# Shaping a nanobody against a DjlA N-terminal domain

A helix-borne glutamate sits in the midst of this binding site, with a loop on one side and a mixture of acidic and hydrophobic side chains on the other. The target is a co-chaperone DjlA N-terminal domain-containing protein from Gammaproteobacteria, and the binder is a nanobody. All structures and outcomes here are computed, and nothing was measured at the bench.

Target sequence: MKTETLDVIVKIAACVCGKDGIISQMEEESIYNTITSKSSNYTLEFFNKAIDDFFDENLQLEDYLEKVKILGIHEFVIYLCEVSASADGLDIKENIALNKVKLILGDKL

Starting nanobody: QVQLVESGGALVQPGGSLRLSCAASGFPVSSYRPRWYRQAPGKEREWVAGMLLFANHGSYEDSVKGRFTISRDDARNTVYLQMNSLKPEDTAVYYCNVINAEQYWGQGTQVTVSS

Structure prediction before any mutation:
Amino acid sequence: MKTETLDVIVKIAACVCGKDGIISQMEEESIYNTITSKSSNYTLEFFNKAIDDFFDENLQLEDYLEKVKILGIHEFVIYLCEVSASADGLDIKENIALNKVKLILGDKL
Amino acid sequence: QVQLVESGGALVQPGGSLRLSCAASGFPVSSYRPRWYRQAPGKEREWVAGMLLFANHGSYEDSVKGRFTISRDDARNTVYLQMNSLKPEDTAVYYCNVINAEQYWGQGTQVTVSS
């Protein structure tokens, strides 16, 4: 999987985890571990830059989802969001964001 | 009251070292991703280094890799930038920044590298 696509997937997970503006240490680490288990070439430096870009870009979840919606990767995207948002307990805002990911990527609800 | 205060900026000769400190008050620095930026006269502010919440080592802009080290001490609520092998092109105002739910900036500390 291309690094550029992995960067977008990281930002989708960051949107879900940081719906109220906070990404916890456990959520951050869960995103990183899940991404690197999928692609061992994705470095800590790439991940740090993707997270910095997420906070600096201030884009909406829908903007990032648009970039990946035609790819055959939505199972992985949904899995990543579920695992990372649940890392320290899924709250209501995170659950709403997760359901939006599932809706936009075409999973049945 | 929320505050970041940088210190440690100085005039130093090329090849020298400095350690910048960034003391946080009013919030736990452990909940934020720490970053260092710099701005040379007449130039735009540029990212220098950053840390993730879970990682003990940082990421760096190419021109400072191997010379600069970002670190944090959560018990002292402080972020550091160790700068070694300083060059005249490192001359800038250095800003501490933290980001998560909110973004906070320090006032900056001047680093001047000159023979």

Numbering runs sequentially along each chain, without an antibody scheme. The glutamate is target E28. The nanobody's CDR1 faces the acidic residues, CDR2 lies against the helices, and CDR3 reaches the target loop from D20 to S24. Each step makes one or more swaps in the incumbent, the best design so far, and is compared with it.

1. A101G is predicted to be neutral for binding. This CDR3 position loses its packing against target I22 but keeps its backbone hydrogen bond to target G21. That bond needs no side chain, which probably makes the methyl group dispensable. The starting design remains the incumbent.

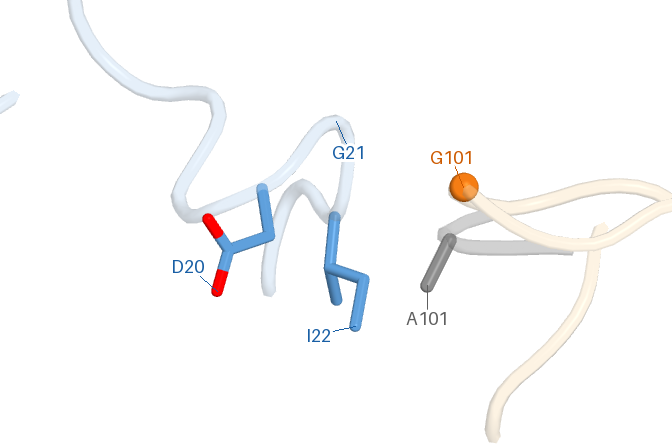
A101G beside target D20, G21 and I22, with the old side chain gray, the new one orange and target residues blue. Throughout, dashed lines are the polar contacts of just the one model drawn; the description keeps to bonds found in a majority of the models.

2. R35N/N100L is modelled as strongly destabilizing for binding, and no reliable complex emerges. In the incumbent, CDR1's R35 forms salt bridges with target D52 and D56, while CDR3's N100 packs against target I22 and hydrogen-bonds to the I23 backbone. The swaps remove both a positive charge and a polar amide at these contacts, so either could be responsible. Both are dropped.

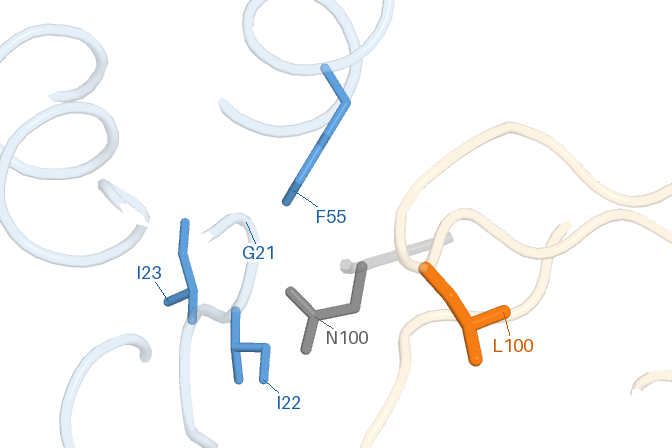
N100L, overlaid on the earlier pose, with target G21, I22, I23 and F55.

3. With R33N, the binder ends up binding far worse in the prediction, with no dependable placement. R33 in CDR1 pairs with target E28 and D52, hydrogen-bonds to N48 and rests against I51. Asparagine is short and neutral, so it presumably cannot span or complement this acidic surface. The arginine stays.

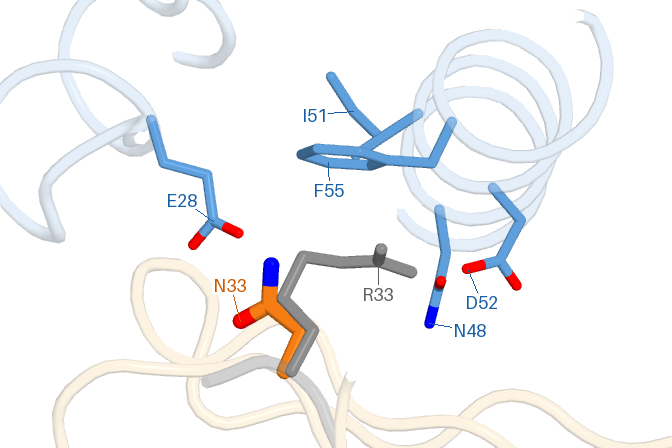
R33N, overlaid on the earlier pose, with target E28, N48, I51, D52 and F55.

4. R35H/A55W leaves a much weaker predicted binder, whose docking is uncertain. Histidine is shorter than arginine and mostly uncharged, a poor substitute opposite target D52 and D56. Tryptophan may also crowd target L44, where CDR2's small A55 sits. Their effects cannot be separated, and neither is kept.

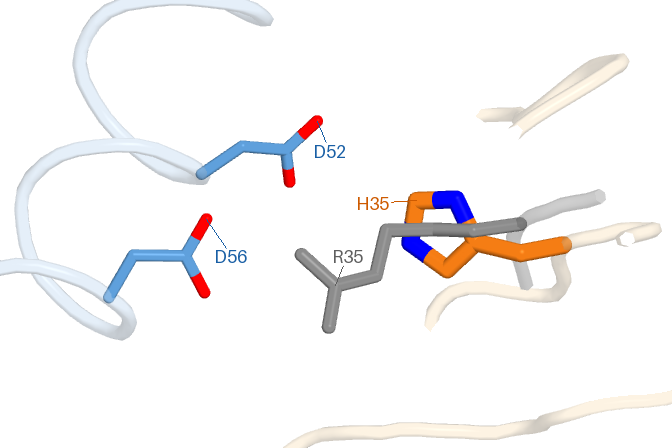
R35H with target D52 and D56.

5. If I99W is introduced, the forecast for binding is severe impairment. The new CDR3 side chain still touches target F55 and now reaches D56, but binder R33 and G50 lose their hydrogen bonds to target N48. The bulky ring may be nudging the rest of the interface out of position. The swap is discarded.

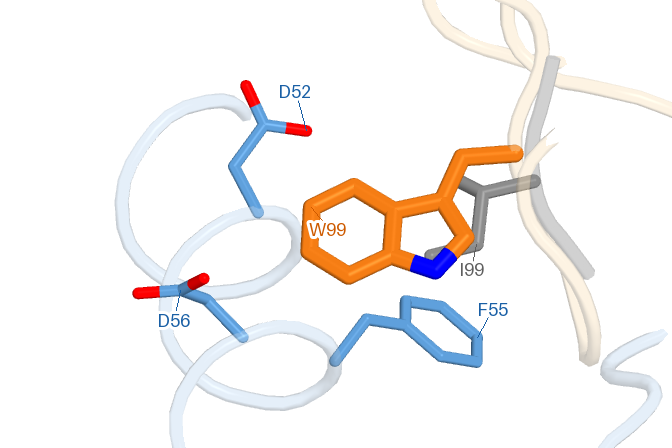
I99W with target D52, F55 and D56.

6. N100Y/A101W is expected to lower affinity. Binder Y100 only grazes target D20 and I22, W101 finds no lasting partner, and the hydrogen bonds to target G21 and I23 disappear. Binder Y32 and W47 pick up packing on target I22 and D52, respectively, while binder L52 leaves target L44. The paired aromatics seem to shift the fit unprofitably, and the incumbent stands.

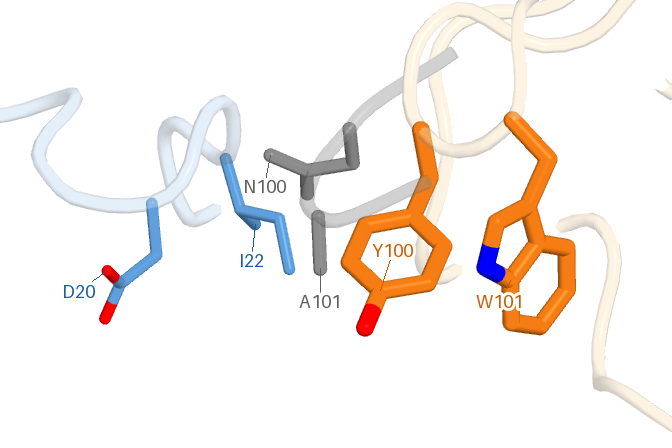
N100Y/A101W with target D20 and I22, the old binder overlaid on the new pose.

7. For A101Q, the computed verdict is neutral. Glutamine packs against target G21 instead of I22 and preserves the backbone bond to G21. Together with step 1, this suggests that the main chain matters more than the side chain here. The incumbent is unchanged.

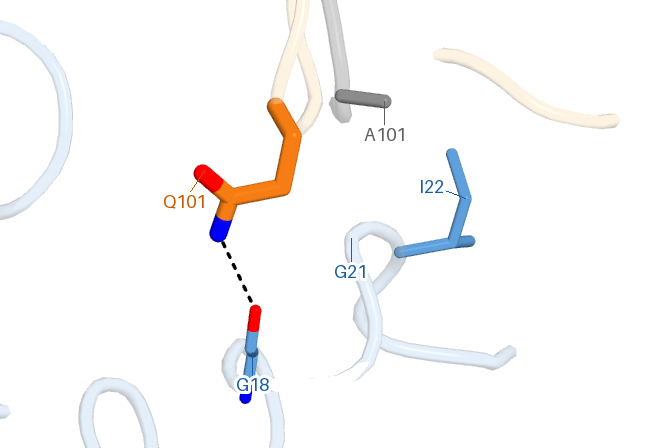
A101Q with target G18, G21 and I22.

8. L52I/N100H is predicted to destabilize binding greatly. CDR2's L52 nestles among target E28, L44, F47 and N48, whereas isoleucine, branching closer to the backbone, retains only F47. Binder H100 touches target I22 but lacks the hydrogen bond to I23. The bonds from binder R35 to target D52 and from binder A101 to target G21 also go. Either swap could drive the loss, and neither is retained.

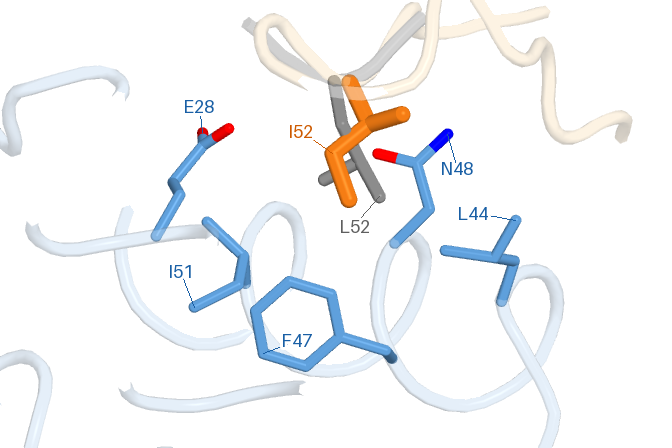
L52I with target E28, L44, F47, N48 and I51.

9. With F54L, the modelled nanobody binds worse. F54 in CDR2 spreads across target Q25, E28, E29, Y32, L44 and F47. Leucine keeps the backbone hydrogen bond to E28 but packs only against E28 and E29. It apparently lacks the reach to cover the hydrophobic patch, so phenylalanine stays.

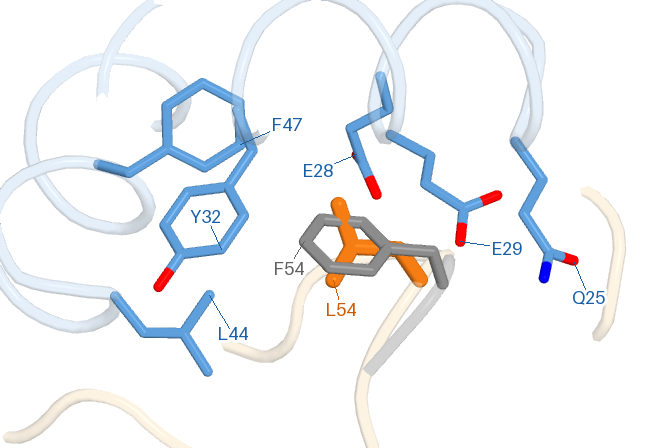
F54L with target Q25, E28, E29, Y32, L44 and F47.

10. V29I/A55T yields a stronger predicted binder and becomes the incumbent. Position 29 in CDR1 has no steady target contact before or after, and T55 meets target L44 as alanine did. The differences appear in the binder's arginines. R33 gives up target N48, I51 and D52 and bonds to the I23 backbone, while R35 adds packing and a backbone hydrogen bond at target D52. The contacts do not reveal which swap helps.

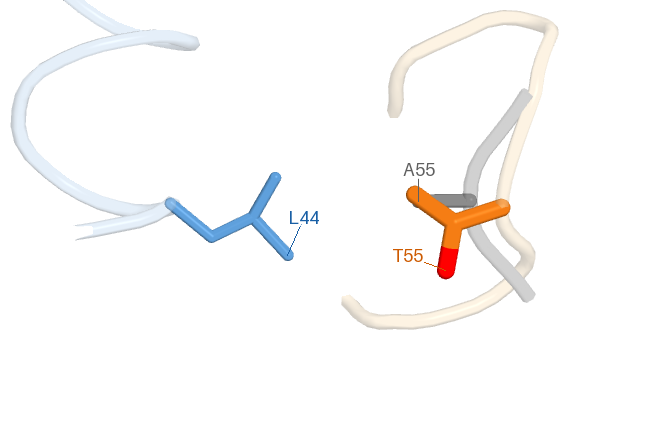
A55T with target L44.

11. If G50Y/L52D/T55N is introduced, the prediction is a large impairment, with no trustworthy binding geometry. All three lie in CDR2. Tyrosine adds bulk where glycine just brushes target N48 and D52. Aspartate puts a negative charge where leucine meets target E28, F47, N48 and I51, and asparagine removes threonine's methyl group near target L44. Any of these could hurt, and none is carried forward.

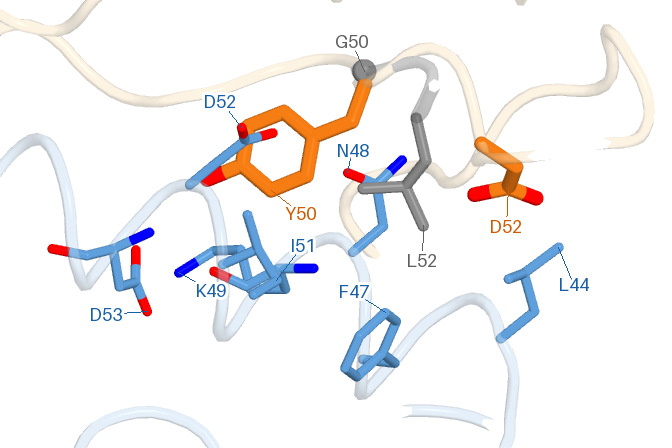
L52D and G50Y, overlaid on the earlier pose, with target residues including F47, N48, I51 and D52.

12. N56P is expected to raise affinity, and it joins the incumbent. Neither residue makes steady target contact, so proline may act by stiffening CDR2, though the contacts cannot establish that. In CDR3, N100 regains packing on target I22 and A101 regains its bond to target G21. Meanwhile, binder R35 loses its added contacts with target D52, and binder W47 leaves target K49.

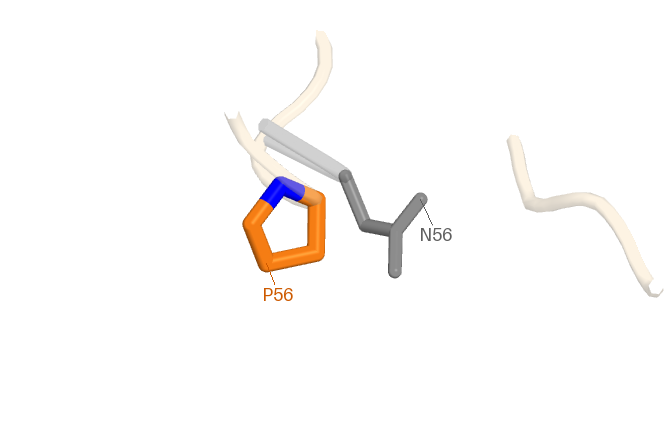
N56P, with no target residue near enough to be drawn.

13. G58D/S59A/N100G registers a large predicted loss, and the complex cannot be placed with confidence. Binder G58 skims target E45, where aspartate could be repelled. Binder S59 packs against target E45 and N48 and hydrogen-bonds to N48, which alanine's side chain cannot do. Glycine at 100 removes the side chain facing target I22 and I23. The blame cannot be divided, and all three are dropped.

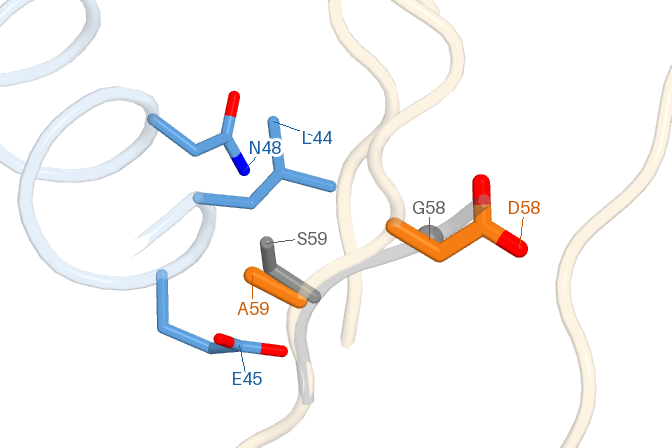
S59A and G58D, overlaid on the earlier pose, with target L44, E45 and N48.

14. R33K/F54L/I99A is computed to be heavily destabilizing for binding, leaving no credible pose. Lysine keeps the charge but lacks the broad guanidinium group of R33, which now bridges target E28 and the I23 backbone. Alanine shortens the side chain resting on target F55. F54L was already unfavorable alone, so this step cannot show whether the other swaps are tolerable. The incumbent holds.

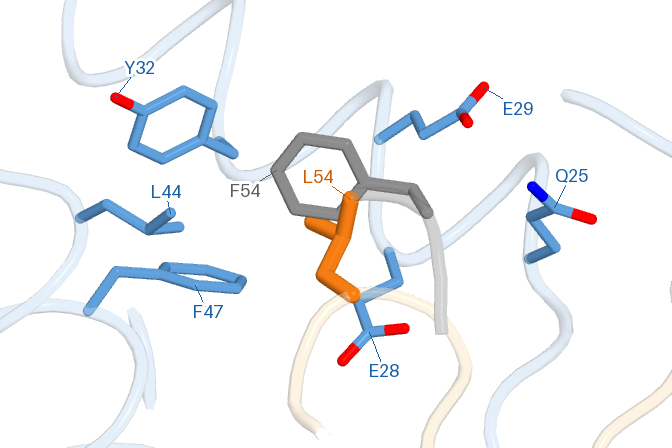
F54L with target Q25, E28, E29, Y32, L44 and F47.

15. With F54W, predicted binding ends up worse. Tryptophan keeps the backbone bond to target E28, packs against E28, E29 and Y32, and adds Q25, but loses L44 and F47. Leucine lost that same pair, suggesting that phenylalanine's shape matters more than sheer size. F54 is retained.

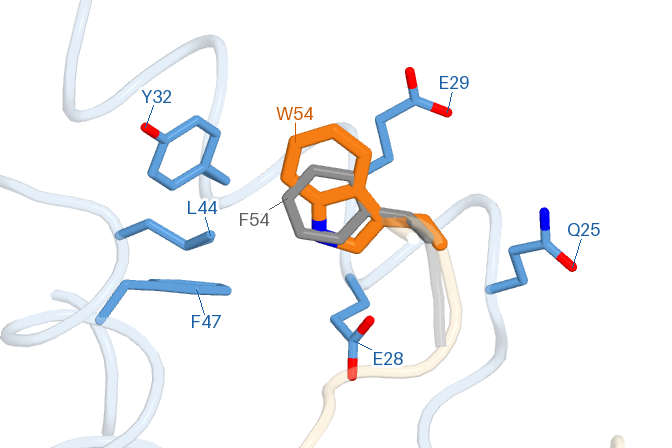
F54W with target Q25, E28, E29, Y32, L44 and F47.

16. R33I/L53R/S59A leaves a far weaker binder in the model, without a convincing complex. Isoleucine cannot reproduce R33's polar bonds to target E28 and I23, and alanine again removes the hydroxyl facing target N48. Arginine replaces CDR2's L53, which packs against target Q25 and E28. A positive charge near E28 looks attractive, but its own effect is hidden here. None of the swaps is kept.

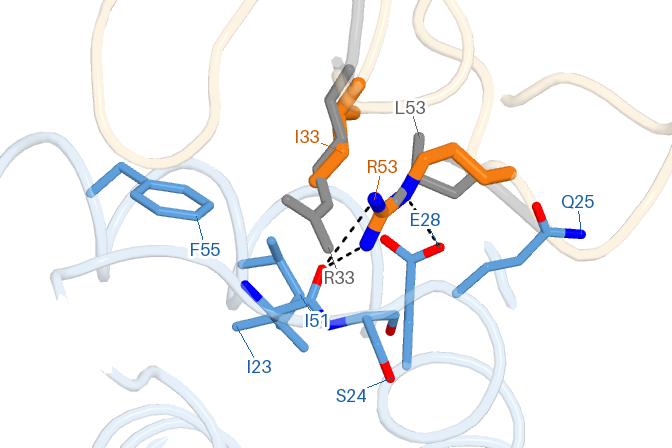
L53R and R33I with target residues including I23, Q25, E28 and F55.

17. If L52F is introduced, the computed result is a major impairment, again without a reliable pose. Binder L52 is surrounded by target E28, L44, F47, N48 and I51, and a rigid ring probably does not fit there. Along with the isoleucine and aspartate variants, this points to a site that is particular about shape. Leucine remains.

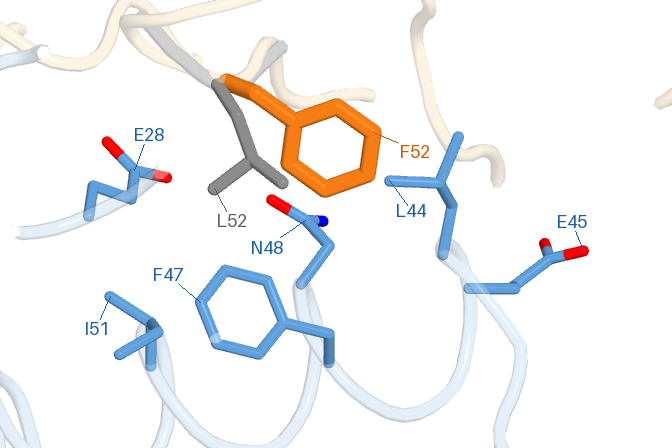
L52F with target E28, L44, E45, F47, N48 and I51.

18. P34V/I99V/A101G is expected to raise affinity and becomes the incumbent. Position 34 in CDR1 has no steady target contact either way. Binder V99 still meets target F55, and G101 keeps the bond to target G21 while losing I22. Binder R35 recovers its packing and backbone bond at target D52, and binder W47 returns to target K49. A101G was neutral alone in the starting design, so the other swaps may be helping the arginine settle, but none is isolated.

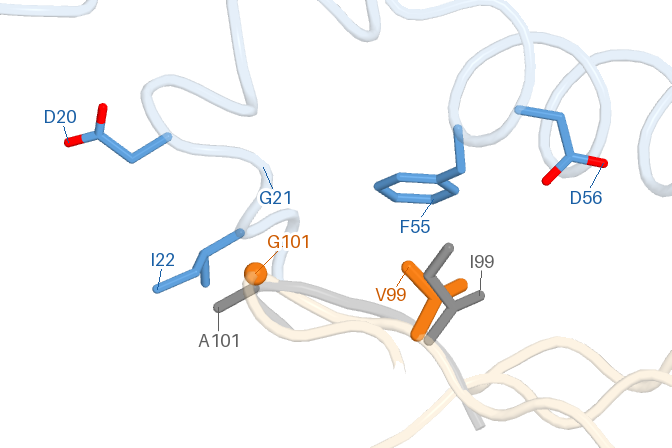
A101G and I99V with target D20, G21, I22, F55 and D56.

The best design comes from step 18 and carries V29I/P34V/A55T/N56P/I99V/A101G. Its interface is modelled with confidence, and it is predicted to bind far better than the start.

Final nanobody: QVQLVESGGALVQPGGSLRLSCAASGFPISSYRVRWYRQAPGKEREWVAGMLLFTPHGSYEDSVKGRFTISRDDARNTVYLQMNSLKPEDTAVYYCNVVNGEQYWGQGTQVTVSS

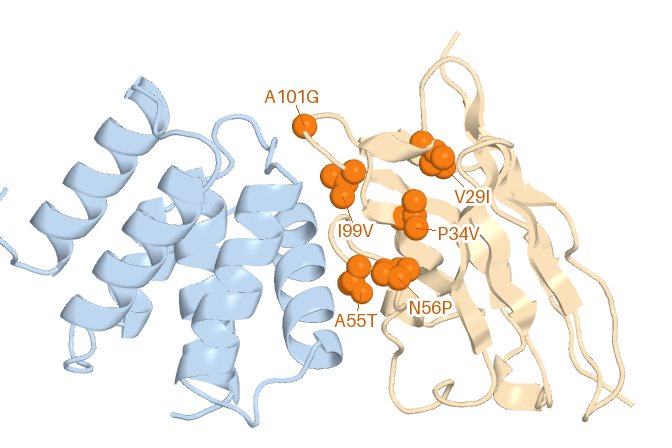
The final complex, with the target pale blue, the binder pale orange and side chains that differ from the start as orange spheres.

Against this target, the predictions favor arginines facing the acidic surface: binder R33 at target E28, and binder R35 at target D52 and D56. The evidence is firmer for R33, since R35 was only changed alongside other positions. In CDR2, they favor leucine at 52 against target F47 and I51, and phenylalanine at 54 reaching target Y32, L44 and F47. The backbones of binder L53 and F54 bond to target E28.

Around this core, the favored design has a small residue at 55 beside target L44, proline at 56 and serine at 59 for target N48. Its CDR3 offers a compact aliphatic residue at 99 for target F55, asparagine at 100 for the target I23 backbone, and a tolerant position 101 whose backbone meets target G21.

The predictions argue against removing the arginines' charge, resizing F54, or placing large aromatics at binder positions 52 and 99. The predicted gains come with modest swaps at or just behind the interface that leave its central side chains in place.